Designing a minibinder against a DUF3024 domain-containing protein

The target is a DUF3024 domain-containing protein from Bacteroidota.

Target sequence: MTEGKTIDFTEAQIKQFVESKRPPVEIRNKVDIGYTYNNNVLEIFEMRPRWNNPSEFIQSPIAKARYVKSKELWKLYWKRASGKWEAYDTETDIKGADQMLKVIGEDKYGCFWG

Starting binder sequence: QNYDFDLGNPRDFAIFLKYLDRARYALKHGEEVSQEDIDILYAFYRDFEQEPYPPYASDYNRLKRILRKLQ

Backbone model:
Amino acid sequence: MTEGKTIDFTEAQIKQFVESKRPPVEIRNKVDIGYTYNNNVLEIFEMRPRWNNPSEFIQSPIAKARYVKSKELWKLYWKRASGKWEAYDTETDIKGADQMLKVIGEDKYGCFWG
Amino acid sequence: QNYDFDLGNPRDFAIFLKYLDRARYALKHGEEVSQEDIDILYAFYRDFEQEPYPPYASDYNRLKRILRKLQ
Repeated sequence: MTEGKTIDFTEAQIKQFVESKRPPVEIRNKVDIGYTYNNNVLEIFEMRPRWNNPSEFIQSPIAKARYVKSKELWKLYWKRASGKWEAYDTETDIKGADQMLKVIGEDKYGCFWG
Repeated sequence: QNYDFDLGNPRDFAIFLKYLDRARYALKHGEEVSQEDIDILYAFYRDFEQEPYPPYASDYNRLKRILRKLQ
């Protein structure tokens, strides 16, 4: 087996980005930011207590990003109030994870954080 | 014109999310948001200002960011 190049630098970038979006530690029991990253799909979500059962947390989607291997590009999606993921088509040719995270973080139109 | 919303009520919170979503869509597509929708968003903003709650602090910040973009 070769060296430890199985470290996923993309996930390291994602983790650092998400950490930068988390609220102060003292309110994380009331609202927090998390993610899942597997199979080239990133989902970023907000977590908050369920209003009728505060011991349970619910996840509210913020952004989805899929790396399309055949095109070597990231496709972004934002969540509509209908519950559907809608393509974020104002940015194309997103080749790197750094670019993908920058688009989500800058949130030009308020679709992710606004 | 005085909207009596309670964001702890899931029905009122769903209405808030619907109006926020419409504003986001309009901003992304370069479309104007109706004055009626803007008035409703400001009504939610005034309700937040009177009773900001930690569980809804992120929603308040989202609303503030959207209103700034609409100005």

All structures and outcomes here come from prediction, not measurement.

The first design, Y25E+K69D, makes the modelled interaction much weaker. In the starting binder, Y25 rests against target W78 and R80, while K69 lies along target Y109 and G110 and hydrogen bonds to the K108 backbone. With both made acidic, the binder cannot be placed reliably. Either edit could be responsible, and neither is kept.

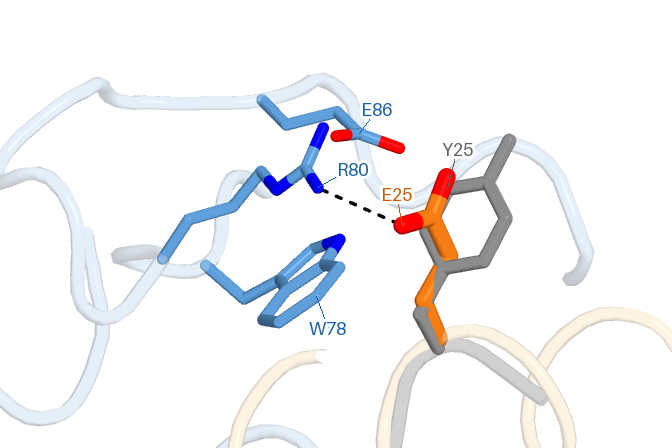
Y25E beside target W78, R80 and E86, with the old side chain in gray, the new one in orange and target residues in blue. Only one of the repeated predictions is pictured each time, with dashes for its possible hydrogen bonds; the description keeps to bonds found in a majority of the models.

D21E is strongly disfavored by the calculation. Binder D21 forms a salt bridge with target R80 and a hydrogen bond to the A81 backbone. Glutamate keeps the charge but adds a methylene, and the predicted binding arrangement becomes uncertain, suggesting that the carboxylate's reach matters.

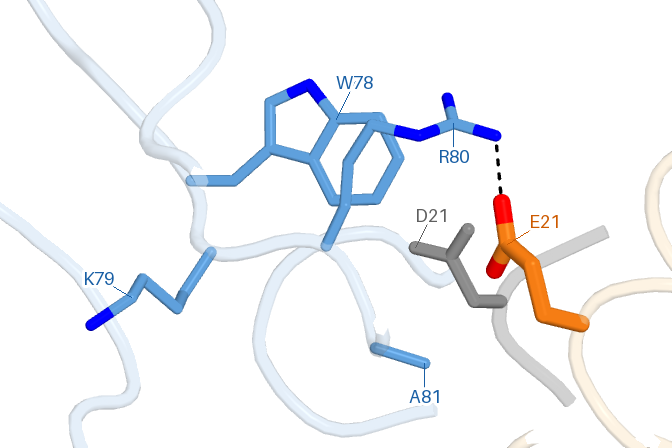
D21E with target W78, K79, R80 and A81.

I66E is computed to be highly unfavorable. Binder I66 covers target G110 and G114, and no dependable complex emerges with glutamate in its place. Glycines leave a flat backbone surface, which probably suits a nonpolar cover better than a charge that must shed water.

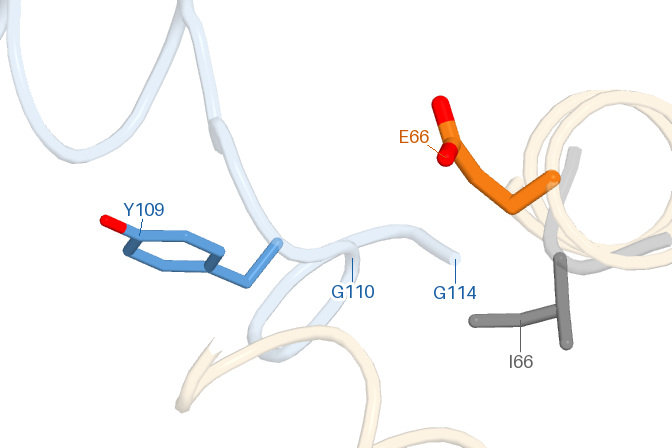
I66E laid onto the earlier design's pose, with target Y109, G110 and G114.

With K28F, the modelled interaction gets stronger. Lysine and phenylalanine both sit among target W78, Y88, T90, Y109 and C111, but a ring is likely a better match for this aromatic pocket than a flexible, charged chain. The gain comes despite binder R24 losing its hydrogen bond to the target G110 backbone. This design becomes the parent sequence.

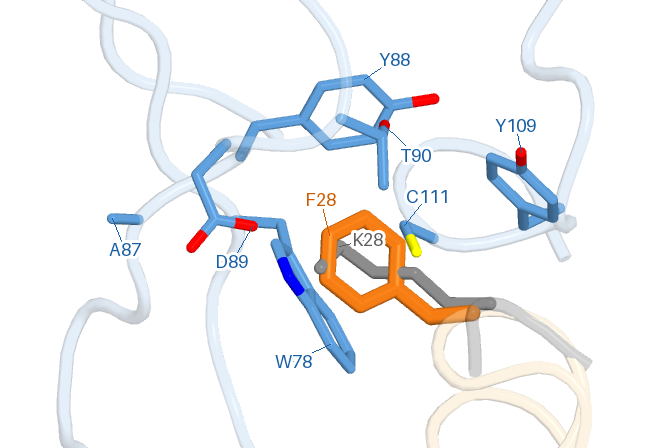
K28F among target W78, A87, Y88, D89, T90, Y109 and C111.

The calculation disfavors D21G. Glycine gives up the salt bridge to target R80 and the hydrogen bond to A81, which it now only grazes, and it may also loosen the binder's first helix. A new contact between binder F28 and target E86 does not compensate, so D21 stays.

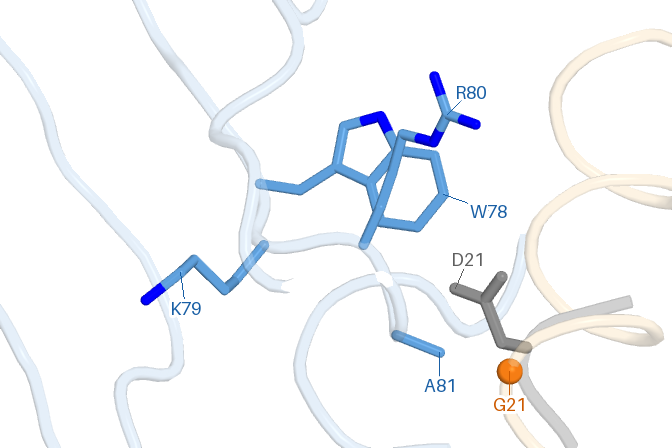
D21G near target W78, K79, R80 and A81.

R24K is computed to be favorable. Binder R24 lies against target W78, G110 and C111 and hydrogen bonds to the C111 backbone. Lysine loses that bond but keeps those neighbors and also contacts G114. Its slimmer charged tip may fit better beside the end of the target chain. The parent sequence now carries K28F+R24K.

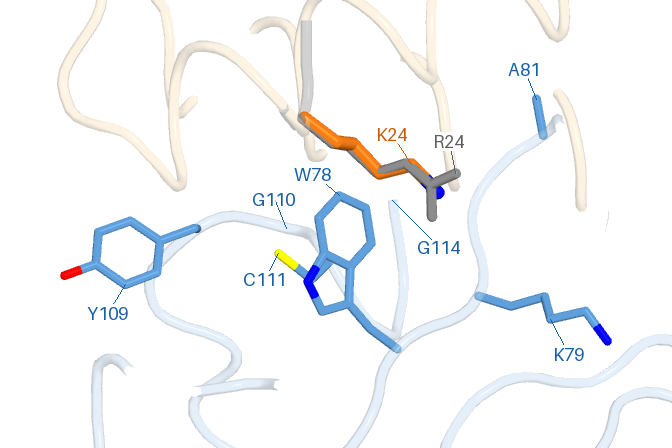
R24K with target W78, K79, A81, Y109, G110, C111 and G114.

K24L weakens the modelled interaction sharply. Where lysine spans target W78, G110, C111 and G114, leucine leaves the binder without a well-defined placement. Both arginine and lysine are accommodated here, so the site appears to need a long chain with a positive, hydrogen-bonding tip. Lysine is retained.

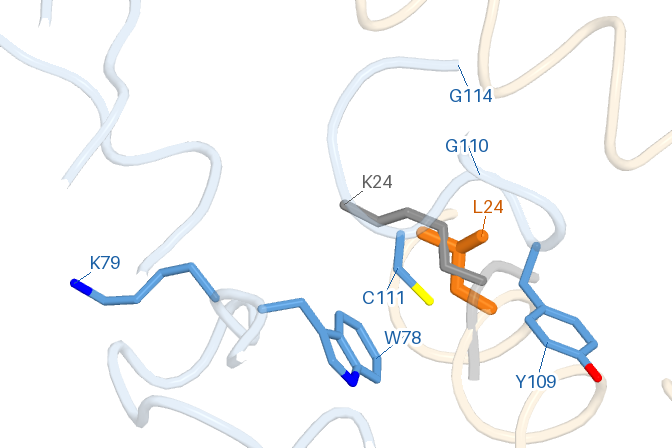
K24L with target W78, K79, Y109, G110, C111 and G114.

The calculation favors L17M+K69L. Binder residue 17 only brushes target A81, before and after. L69 gives up lysine's hydrogen bonds to the target D107 and K108 backbone and its contact with G110, but stays against Y109, a reasonable partner for a nonpolar side chain. Nearby contacts shift too: binder P54 and P55 settle against target I27 and R48, binder S58 loses its bond to R48, and binder R65 exchanges a backbone bond to target W113 for one to E106. The gain cannot be assigned to either edit, and both join the parent sequence.

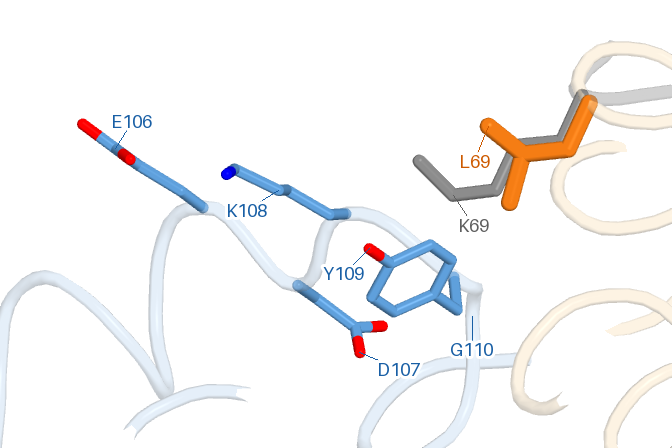
K69L beside target E106, D107, K108, Y109 and G110.

D21A is computed to be very unfavorable. Alanine makes only a glancing contact with target A81 and cannot replace the salt bridge or hydrogen bond. Binder F28 gains a contact with target E86, while binder P55 loses target R48. Since alanine suits helices, the missing carboxylate is the likelier cause. Together with the glycine and glutamate results, this points to a need for both aspartate's charge and its length.

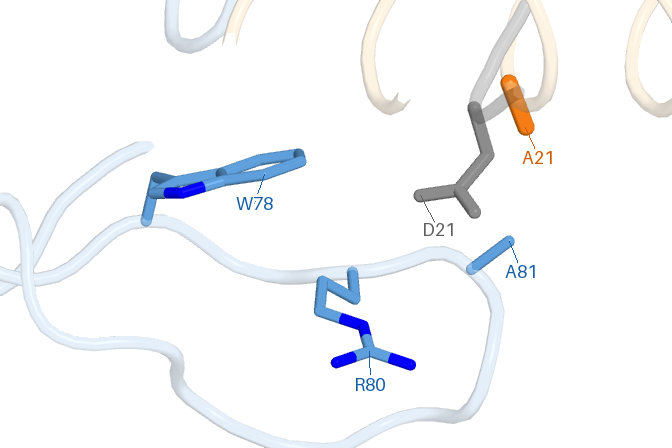
D21A near target W78, R80 and A81.

D37V leaves the modelled interaction essentially unchanged. This position on the binder's second helix has no lasting contact with the target as either residue, which may explain the indifference. Binder L27 loses touch with target Y109 at no evident cost. The edit is not kept.

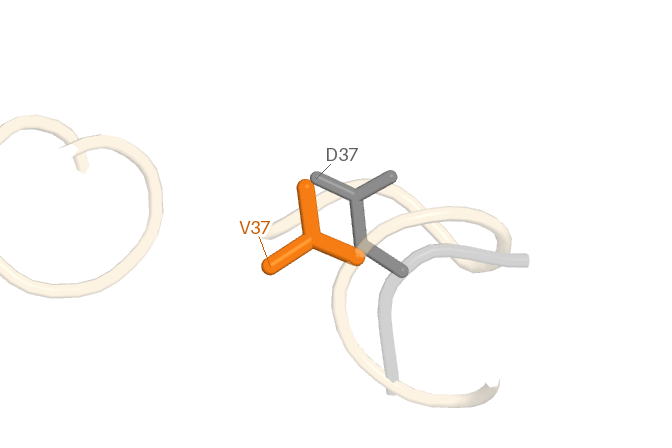
D37V, with no target residue close enough to be drawn.

Y56L+R62K is computed to be about neutral. Binder Y56 has no steady target partner, and leucine just skims target R48. K62 preserves arginine's salt bridge to target E46 and its contact with G114, while no longer sitting close to the like charge of R48. Binder L20 gains a contact with G114, but binder K24 loses its hydrogen bond there. The parent sequence stands.

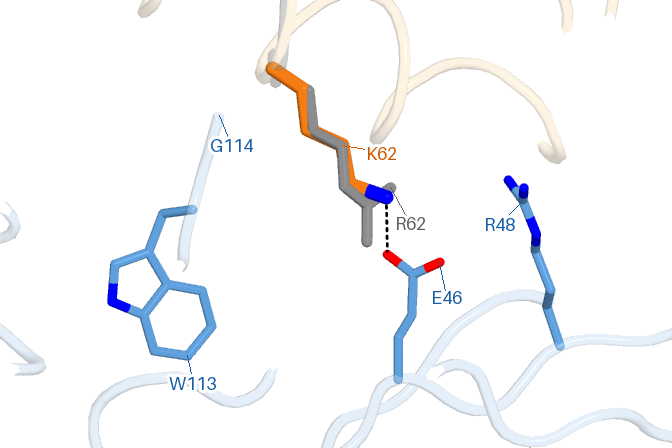
R62K with target E46, R48, W113 and G114.

The calculation neither favors nor disfavors P55G. Binder P55 leans on target R48, whereas glycine hardly reaches it, and binder P54 parts from target I27. These contacts at the start of the binder's third helix seem to contribute little. With nothing gained, proline stays.

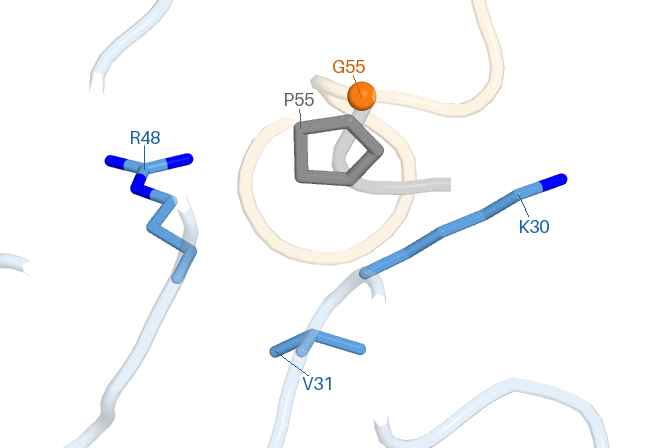
P55G near target K30, V31 and R48.

Combining two of those edits as P55G+R62K also makes little predicted difference. The proline contacts with target R48 and I27 again fade, and binder L20 meets target G114. K62 keeps the bridge to target E46 and the contact with G114, this time remaining close to R48. Either positive residue appears to serve at position 62, and the parent sequence is unchanged.

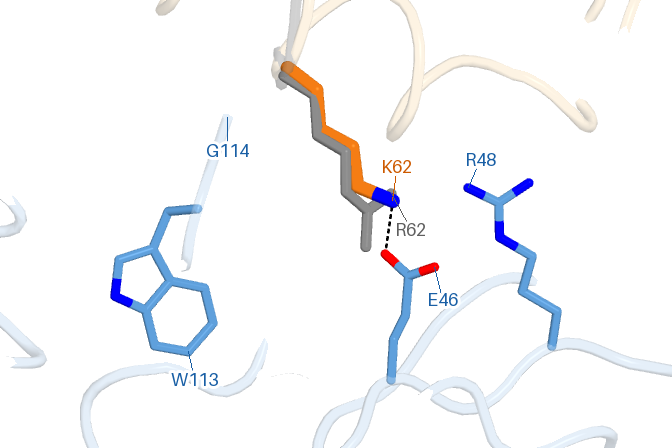
R62K with target E46, R48, W113 and G114.

With F28Y, the modelled interaction is about as strong as before. Tyrosine occupies the same pocket, and its hydroxyl can account for new hydrogen bonds to the target A87 and D89 backbone, while binder H29 loses its bond to target E86. The new bonds may only offset that loss and the cost of burying a polar group. Phenylalanine is retained.

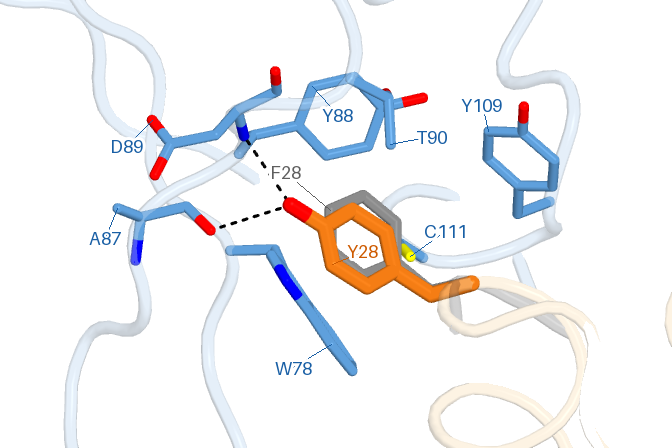
F28Y among target W78, A87, Y88, D89, T90, Y109 and C111.

M17E has no appreciable effect in the calculation. Glutamate, like methionine, makes only marginal contact with target A81. Binder L20 gains target G114, and binder L27, P54 and P55 lose their contacts with target Y109, I27 and R48, respectively. Position 17 looks tolerant, as expected at the rim of an interface, and the edit is set aside.

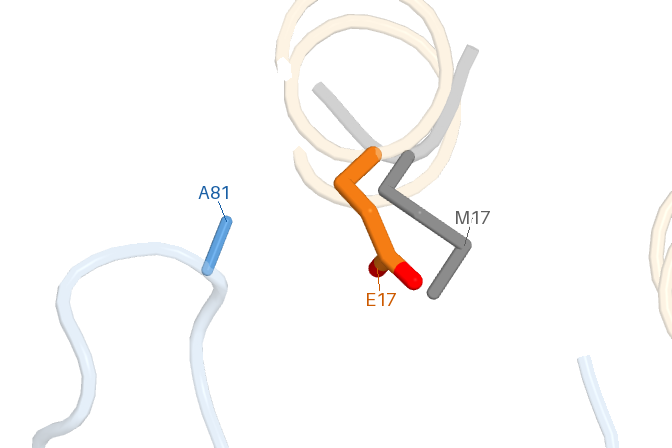
M17E near target A81.

R65E makes the modelled interaction far weaker. Binder R65 forms a salt bridge with target D107, hydrogen bonds to the E106 and D107 backbone, and lies against W113 and G114. Glutamate holds none of these, plausibly because it is shorter and repelled by the acidic patch. The disruption spreads: binder L27 loses target Y109, and binder F28 loses target W78 and T90. Arginine stays.

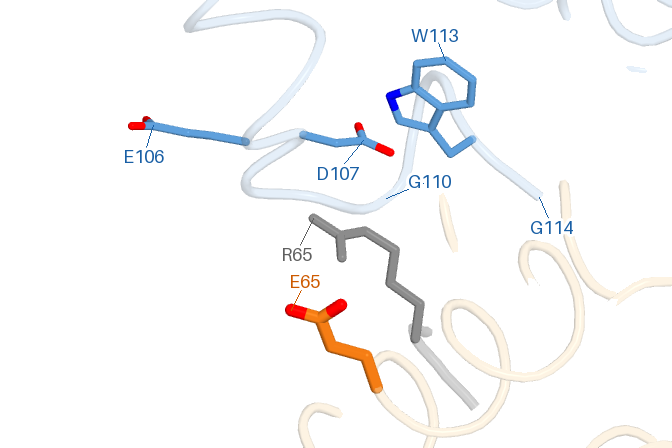
R65E with target E106, D107, G110, W113 and G114.

The best design overall carries L17M+R24K+K28F+K69L. Its interface is predicted with confidence, and its modelled interaction is much stronger than that of the starting binder.

Final binder sequence: QNYDFDLGNPRDFAIFMKYLDRAKYALFHGEEVSQEDIDILYAFYRDFEQEPYPPYASDYNRLKRILRLLQ

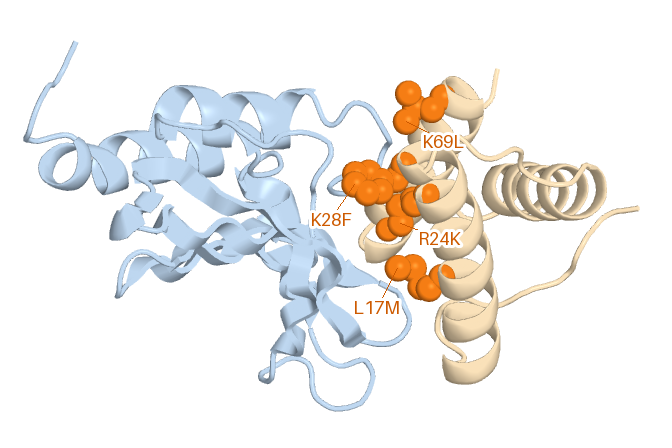
The final complex, with the target in pale blue, the binder in pale orange and side chains that differ from the start as orange spheres.

The predictions favor a binder that holds this target with its first and third helices. On the first, they favor aspartate at 21 for target R80 and A81, a long positive side chain at 24, with lysine preferred, and phenylalanine or tyrosine at 28 in the pocket around target W78, Y88 and Y109. On the third, they favor arginine at 65 facing target E106 and D107, and isoleucine at 66 over target G110 and G114. Arginine or lysine at 62 can pair with target E46, and leucine at 69 is compatible with target Y109, though neither position is tested alone. Binder positions 17, 37, 55 and 56 appear more forgiving.

The calculation disfavors lengthening or removing the acid at binder position 21, leucine at 24, glutamate at 65 or 66, and making 25 and 69 acidic together.